Side-chain swaps in a minibinder against a DUF4440 protein

The target was a DUF4440 domain-containing protein from Actinomycetes.

Target sequence: MNAHDTETEPFAGLHAHLAAYVTAFNAGDAQAVDQVYEEASVVVPSPGVPMTGPARAAATAHLLSWGLPIEAALRHVYVCGDIALLIVDWAIRGTAPDGTAVDLSGTSTDVVRQGPDGRWCYVIDNPFGTAMPESGAG

Starting binder sequence: VNLSPAERRAIRRVRRLAAGGGYAEAGRQALETLESYERRYRPGDPVSPRSESDLQQLKFILFFFYPPQ

Predicted structure:
């Protein structure tokens, strides 16, 4: 019997990571959301636009301030040691503060890393990871 | 109804602004571009997959960089 029990444990931990993100997001708790990211993590809000550091944290707080709930479903998971690639179908649906109905969705390609405490945290959060590149890239 | 050539140019500007750290202006330009598109859109109009993808990205940029009113 090798360490195949960890295959079930990595899945449970990865689902817990996504659930923690969704719970914190839907609570509008920017500090809790930041806790599921590594400090040096990258968010890519649009292809070719990577963001890190305080600007990433501020932009996440702006997104949460809209009060729009998120749903997320783990489509595929690929684990290699302490690194995992997540393919996630997500949707943000609700009513914006001005009453506008919002229905936004995408498929992310995310990289998470397991820390010494066993928790998985984002290294790369890439919400439009399957989007086609713009022809004539700029 | 698809994104117009002018709206596609505006989206490229939004991405350049965001990539250069002009986050607030990227958000304002995203809003203006979405408003331009929405004035032309009627319920039931067909939208190509490319236009739909670009619109979703533009909406995300708006919410990521432009604070709610």
């Amino acid at each position: 019997m090798n360490a195949h029990d960890t295959e079930t444990e990595p899945f449970a931990g990865l689902h817990a990571h996504l659930a923690a993100y969704v719970t914190a997001f839907n609570a509008g708790d920017a500090q809790a959301v930041d806790q599921v990211y590594e400090e040096a993590s990258v968010v890519v809000p649009s292809p070719g636009v990577p963001m890190t550091g305080p600007a990433r944290a501020a932009a996440t707080a702006h997104l949460l301030s809209w009060g729009l709930p998120i749903e997320a479903a783990l489509r595929h998971v690929y684990v290699c040691g302490d690194i995992a690639l997540l393919i996630v179908d997500w949707a943000i649906r609700g009513t914006a503060p001005d009453g506008t109905a919002v229905d936004l969705s995408g498929t992310s390609t995310d990289v998470v890393r397991q820390g010494p405490d066993g928790r998985w945290c984002y290294v790369i959060d890439n919400p439009f990871g399957t989007a086609m590149p713009e022809s004539g890239a700029g | 109804v698809n994104l117009s050539p002018a709206e596609r140019r505006a989206i490229r500007r939004v991405r350049r602004l965001a990539a250069g750290g002009g986050y607030a202006e990227a958000g304002r330009q995203a809003l203006e571009t979405l408003e331009s598109y929405e004035r032309r859109y009627r319920p039931g109009d067909p939208v190509s997959p490319r236009s739909e993808s670009d619109l979703q990205q533009l909406k995300f940029i708006l919410f990521f960089f432009y604070p709610p009113q």

All structures were computed rather than measured, as was every verdict on whether a swap strengthened binding, weakened it or left it alone.

1. The first candidate, p.Phe63Leu, was predicted to bind better and became the parent sequence. In the binder's third helix, Phe63 had rested against the target's Trp66, Leu68, Val102 and Leu104. Leucine kept the first two partners and a backbone hydrogen bond to Trp66, and reached the target's own Leu63. Elsewhere, binder Arg50 met target Glu134, while binder Lys59 left target Leu104. A compact, branched side chain may have fitted this nonpolar patch more comfortably than a ring.

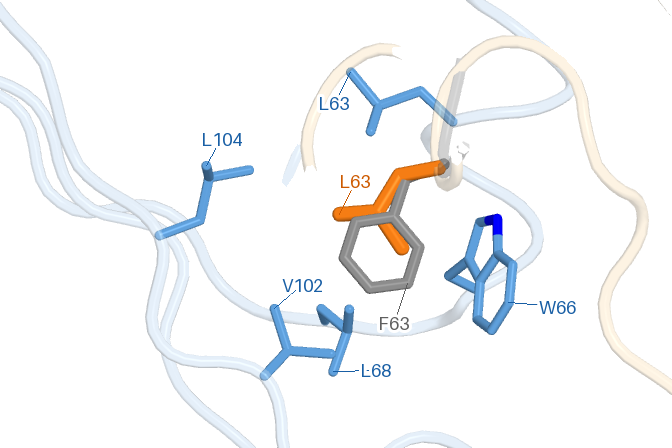
The p.Phe63Leu swap, with the old side chain in gray, the new one in orange, and target Leu63, Trp66, Leu68, Val102 and Leu104 in blue. Each close-up shows one of several predicted models, with close polar atoms joined by dashes; some don't hold up in repeat predictions, and the text doesn't count them.

2. In the same helix, p.Gln56Val was expected to hurt. Valine still lay against the target's Leu104 and Phe128, but could not reproduce glutamine's hydrogen bond to the backbone of target Ser105. The bond from binder Gln57 to target Ser46 also disappeared. These polar losses probably mattered, and valine's low preference for helices may have added to the cost.

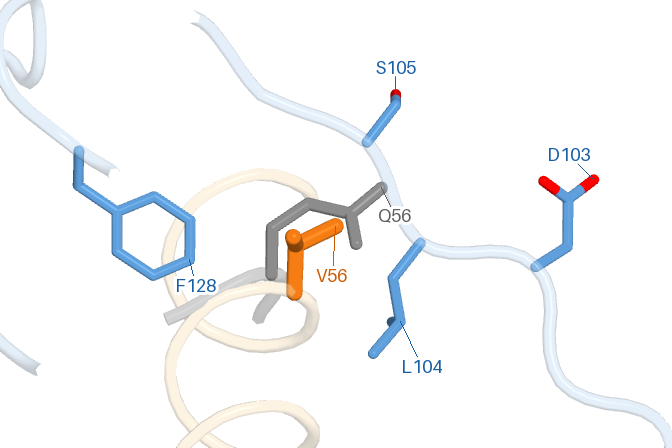
The p.Gln56Val swap beside target Asp103, Leu104, Ser105 and Phe128.

3. The candidate with p.Tyr23Gln was a far poorer predicted binder. From the binder's second helix, tyrosine had leaned on the target's Met51 and Ala55. The variant could not be placed reliably on the target, so its contacts were unknown. A polar amide was plausibly a poor substitute for a broad ring against two nonpolar residues.

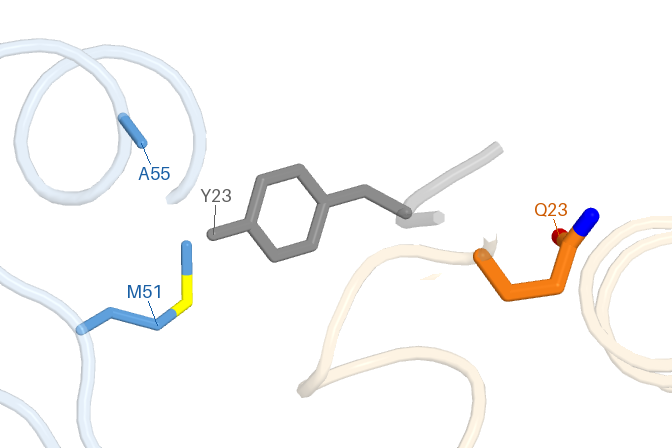
The p.Tyr23Gln variant laid onto the pose of the parent sequence, near target Met51 and Ala55.

4. Back in the third helix, p.Phe64His was predicted to be tolerated, without a gain, and was not kept. Histidine retained the target's Pro45, Ala59 and Leu63 as neighbours but lost Val43 and Met51. Its backbone formed a hydrogen bond to target His62, and binder Gln56 formed one to the backbone of target Asp103. Among several shifts, these bonds may have offset the reduced nonpolar contact.

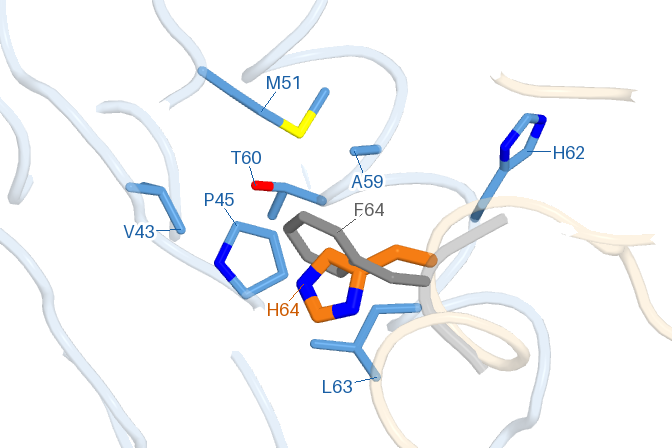
The p.Phe64His swap among target Val43, Pro45, Met51, Ala59, His62 and Leu63.

5. The swap p.Tyr23Val was predicted to be harmful. Where tyrosine had spanned the gap from the second helix to the target's Met51 and Ala55, valine made no lasting contact. Together with the glutamine result, this suggested that the position needed both reach and a substantial nonpolar surface.

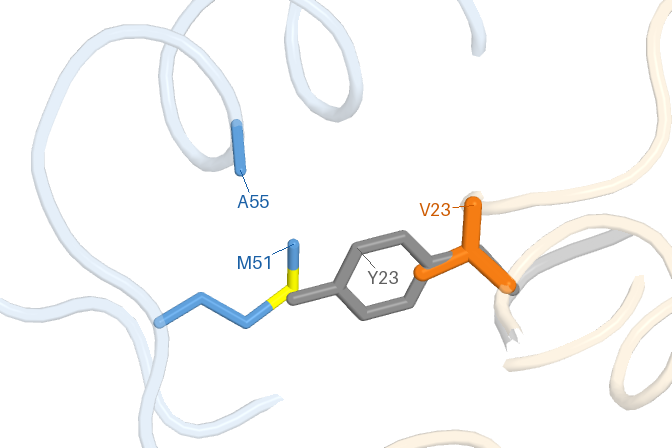
The p.Tyr23Val swap opposite target Met51 and Ala55.

6. The pair p.Arg8Lys + p.Arg50Leu was predicted to be severely damaging. Binder Arg8, in the first helix, had had no regular partner on the target. Binder Arg50, in the third, had hydrogen-bonded to the backbone of target Pro133 and touched Glu134 beside it. No trustworthy arrangement of the new complex emerged, so contacts could not explain the drop, and neither swap could be blamed alone.

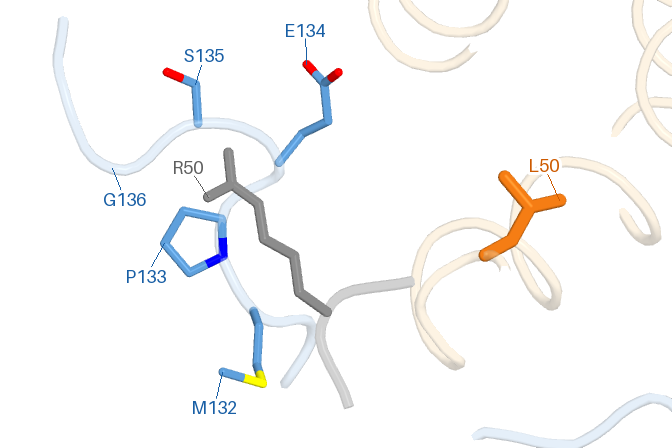
The p.Arg50Leu swap, overlaid on the pose of the parent sequence, beside target Met132 through Gly136.

7. The combination p.Arg50Glu + p.Gln56Asn was predicted to be harmless, though no improvement, and the parent sequence stood. Glutamate gave up arginine's contacts and only grazed target Ser135. Asparagine preserved glutamine's contacts with target Leu104 and Phe128 and its hydrogen bond to the Ser105 backbone, while binder Lys59 gained a bond to the backbone of target Asp103. The shorter amide apparently did a job that valine could not.

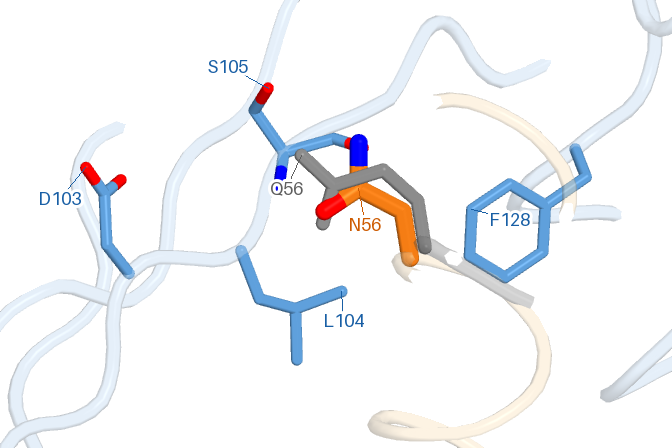
The p.Gln56Asn swap with target Asp103, Leu104, Ser105 and Phe128.

8. With p.Asp54Glu, predicted binding was essentially unchanged. The aspartate, in the binder's third helix, had sat near another negative charge, target Glu134. Glutamate avoided that encounter, but binder Arg12 lost its salt bridge to Glu134, and binder Arg50 its hydrogen bond to target Pro133. Any relief from repulsion may have been cancelled by those losses. The swap was not retained.

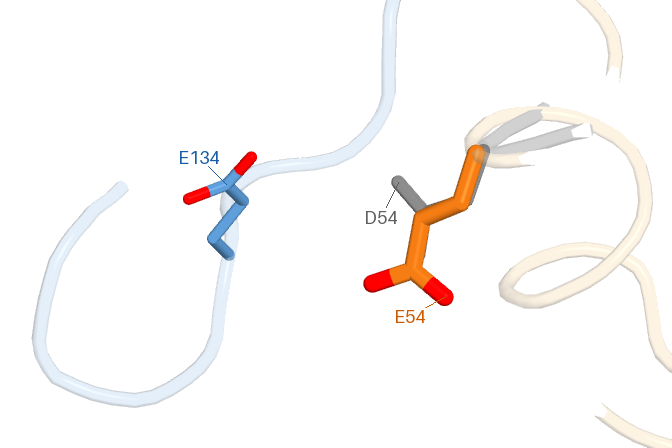
The p.Asp54Glu swap and target Glu134.

9. The candidate carrying p.Arg50Trp was predicted to bind about as well as the parent sequence and did not replace it. Tryptophan traded arginine's hydrogen bond and its contact with target Glu134 for a seat against target Met132 and Pro133. Binder Ser53 also met that methionine. This target loop seemed to accept quite different chemistries without rewarding them.

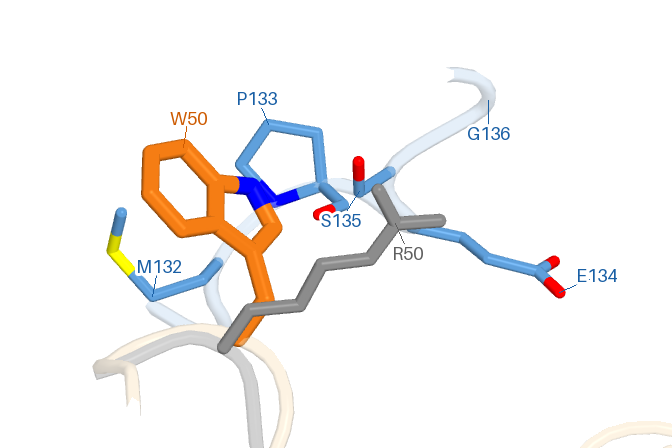
The p.Arg50Trp swap alongside target Met132 through Gly136.

10. One position earlier in the third helix, p.Pro49Met was expected neither to help nor to hurt, and was left behind. Proline had made no persistent contact, and methionine merely brushed target Met132. So glancing an encounter probably buried too little surface to matter.

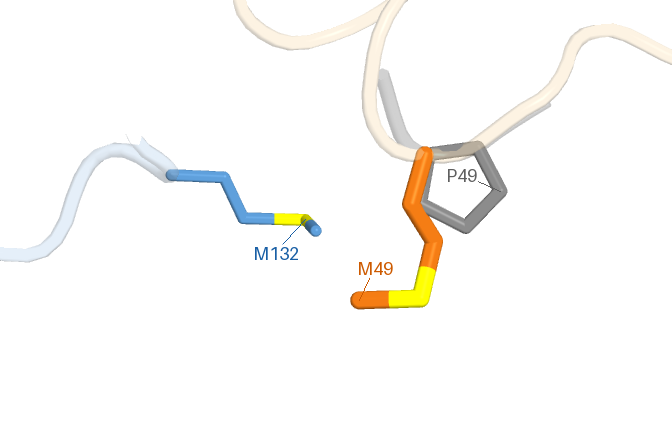
The p.Pro49Met swap near target Met132.

11. Together, p.Leu62Val + p.Pro67Thr were predicted to be advantageous, and both entered the parent sequence. In the third helix, valine skimmed target Trp66 just as leucine had. In the following loop, threonine touched target His62 more lightly than proline had. Binder Tyr66 lost its backbone hydrogen bond to target Trp66, and binder Pro68 left target Ser65. The contacts did not explain the gain, and neither swap was tested separately.

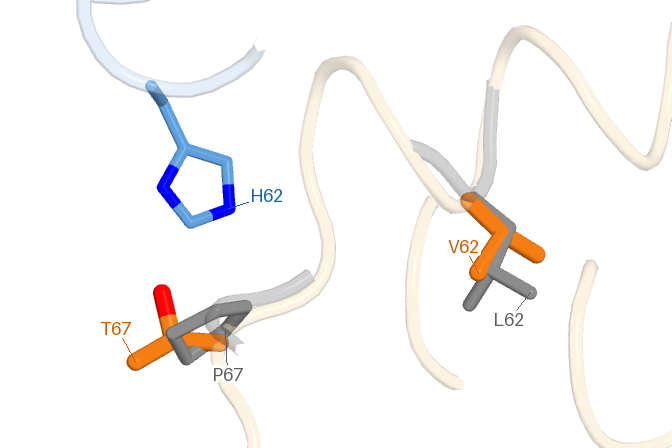
The swaps p.Leu62Val + p.Pro67Thr with target His62.

12. The pair p.Arg15Lys + p.Phe60Ala was predicted to be tolerated, but brought no benefit and was not adopted. In the first helix, lysine kept arginine's contact with target Val49 and salt bridge to Glu134, though not its hydrogen bond to Ser46. In the third, Phe60 had nestled among the target's Pro45, Leu63, Trp90, Leu104, Pro127 and Phe128, whereas alanine reached only Leu104 and Phe128. A new contact between binder Ala18 and target Val49 hardly explained why so much could be lost so cheaply.

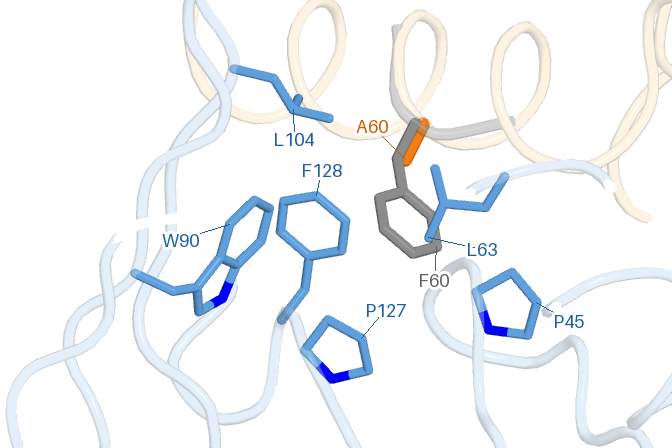
The p.Phe60Ala swap amid target Pro45, Leu63, Trp90, Leu104, Pro127 and Phe128.

13. The candidate with p.Ile61Val + p.Phe65Tyr, both in the third helix, was predicted to bind much worse. Isoleucine had pressed against target Ser46, whereas valine scarcely reached it or Pro45. Tyrosine kept phenylalanine's contacts with target Pro45 and Met51 but lost Ala59, and binder Gln57 lost its hydrogen bond to target Ser46. A looser fit near that serine or a hydroxyl in nonpolar surroundings could have been responsible, but the effects were not separated.

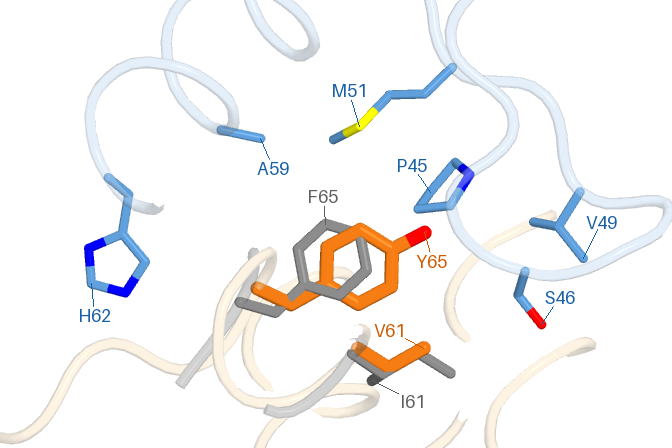
The swaps p.Ile61Val + p.Phe65Tyr facing target Pro45, Ser46, Met51 and Ala59.

14. The combination p.Tyr23Met + p.Phe65Leu gave a poorer predicted binder. Methionine still reached tyrosine's partners, target Met51 and Ala55. Leucine held on to target Met51 but, unlike phenylalanine, missed Pro45 and Ala59. Both swaps removed an aromatic ring, and the loss of either flat, rigid surface might have weakened the fit around that target methionine.

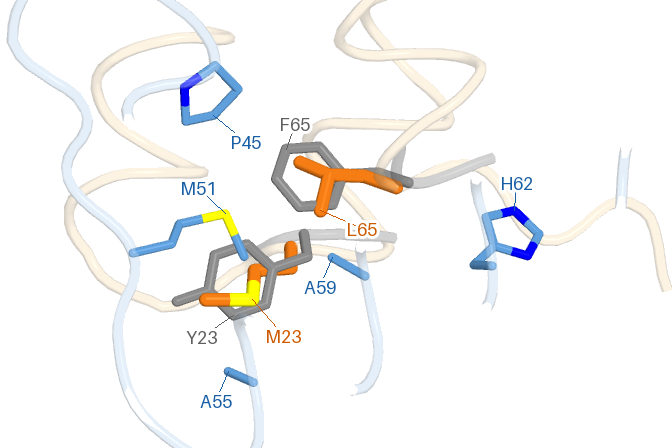
The swaps p.Tyr23Met + p.Phe65Leu around target Pro45, Met51, Ala55 and Ala59.

15. The swap p.Gln57Trp was expected to hurt badly. From the third helix, glutamine had hydrogen-bonded to target Ser46 while lying against Pro47 and Phe128. Tryptophan touched Ser46 and Phe128 but bonded to the backbone of target Pro45 instead. The binder's Arg15, Phe60 and Ile61 lost contact with the target's Val49, Leu63 and Ser46, respectively. The bulky ring appeared to disturb the interface well beyond its own site.

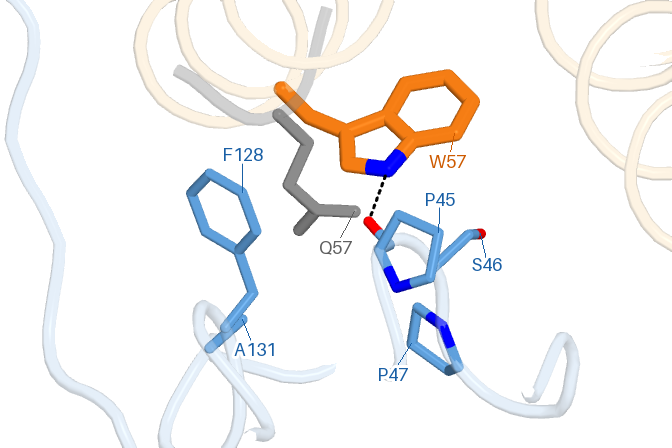
The p.Gln57Trp swap next to target Pro45, Ser46, Pro47 and Phe128.

16. The swap p.Phe64Leu was predicted to be helpful and joined the parent sequence. Leucine stayed against the target's Pro45, Ala59 and Leu63 while releasing Val43 and Met51. Binder Ile61 also left target Ser46, and binder Phe65 left target Pro45, so added contact could not account for the gain. Histidine had kept the same nonpolar partners in an earlier background without improving matters, which suggested that an aliphatic shape suited this spot better than either ring.

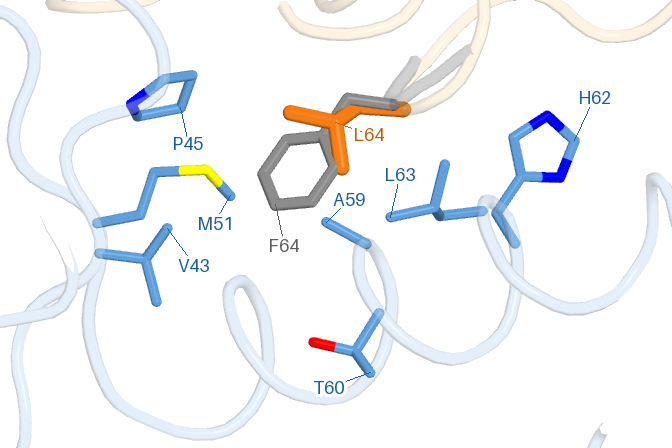
The p.Phe64Leu swap among target Val43, Pro45, Met51, Ala59 and Leu63.

17. The candidate bearing p.Gln57Asp was predicted to bind worse. Aspartate still hydrogen-bonded to target Ser46, but no longer reached the target's Pro47 or Phe128. The bond alone was apparently insufficient, and a charge may have been costly to shield from water. Considered alongside tryptophan, aspartate pointed to a preference for glutamine's intermediate size and neutral polar tip.

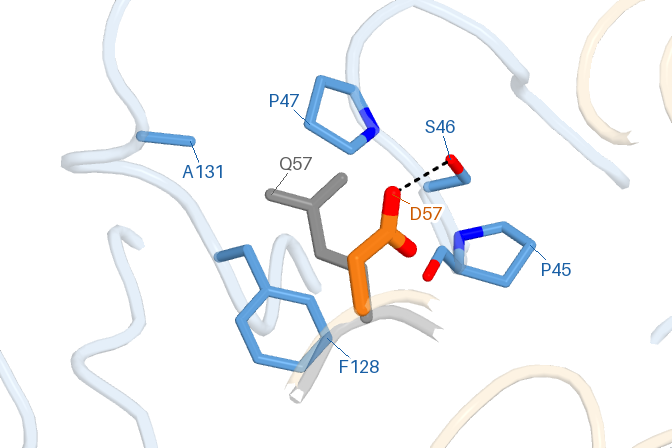
The p.Gln57Asp swap beside target Pro45, Ser46, Pro47 and Phe128.

18. The pair p.Leu63Met + p.Phe65Leu was predicted to be damaging. Methionine preserved the interactions with target Leu63 and Trp66 but exchanged target Leu68 for Val102. Leucine at binder position 65 touched target Met51, as phenylalanine had, and binder Lys59 lost its hydrogen bond to the backbone of target Asp103. Both candidates containing p.Phe65Leu had now fared worse, which cast suspicion on that swap without isolating it.

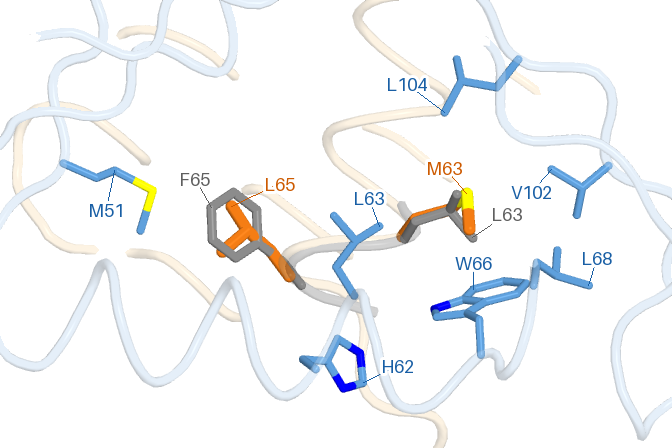
The swaps p.Leu63Met + p.Phe65Leu with target Met51, Leu63, Trp66, Leu68 and Val102.

19. The candidate with p.Gln57Tyr + p.Phe60Tyr was a poorer predicted binder. Binder Tyr57 kept glutamine's contacts with target Pro47 and Phe128 but lacked its hydrogen bond to Ser46. Binder Tyr60 retained phenylalanine's neighbours except target Leu63. In the binder's first helix, Arg12 lost its salt bridge to target Glu134, and Arg15 its bond to target Ser46. The thinning of polar contacts offered a plausible reason, although either swap could have caused it.

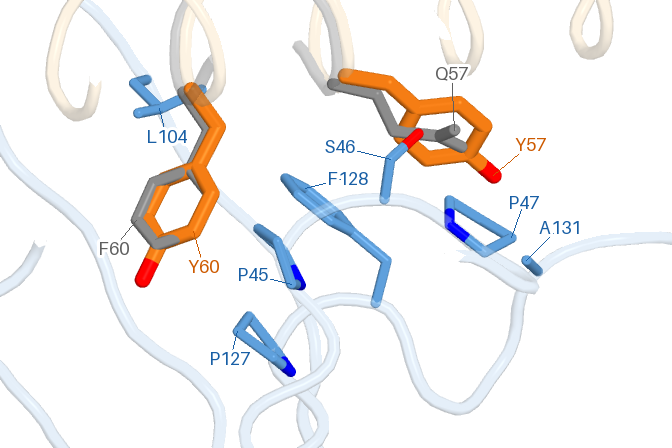
The swaps p.Gln57Tyr + p.Phe60Tyr against target Pro45, Ser46, Pro47, Leu104, Pro127 and Phe128.

The best design overall was candidate 16, which carried p.Leu62Val + p.Phe63Leu + p.Phe64Leu + p.Pro67Thr. It was predicted to bind far better than the starting design, and its interface was modelled with confidence.

Final binder sequence: VNLSPAERRAIRRVRRLAAGGGYAEAGRQALETLESYERRYRPGDPVSPRSESDLQQLKFIVLLFYTPQ

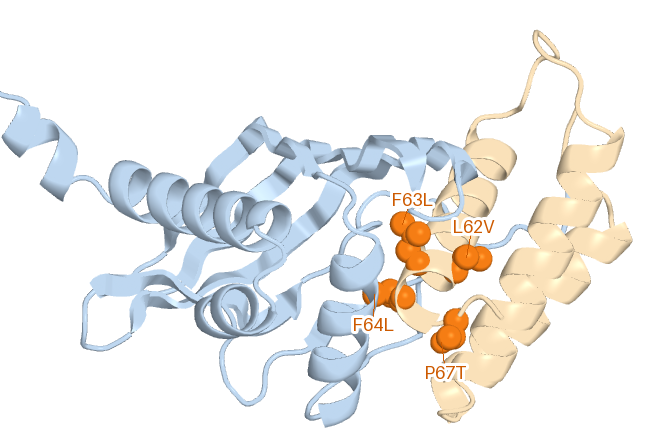
The whole final complex, with the target in pale blue, the binder in pale orange and the side chains that differ from the start as orange spheres.

Against this target, the predictions favored a binder whose third helix laid nonpolar side chains of moderate size on the surface around target Pro45, Ala59, Leu63, Trp66 and Leu68. Leucine was preferred to phenylalanine at binder positions 63 and 64, each in a single swap. Valine at 62 and threonine at 67 were favored as a pair, for reasons the contacts did not reveal. Near target Met51, the preference seemed to run toward rings: tyrosine at binder position 23 and, on the evidence of paired swaps only, phenylalanine at 65.

Among the binder's polar positions, the predictions favored glutamine at 57, which both bonded to target Ser46 and reached Pro47 and Phe128, and an amide over valine at 56. Positions 49, 50 and 54 allowed some variation without reward. Binder Phe60 was broadly engaged, yet alanine was tolerated there alongside p.Arg15Lys, so extensive contact did not prove a residue essential. The choices to avoid, by these predictions, were valine or glutamine at 23, valine at 56, a bulky ring or a short acid at 57, and the pairs p.Ile61Val + p.Phe65Tyr and p.Arg8Lys + p.Arg50Leu.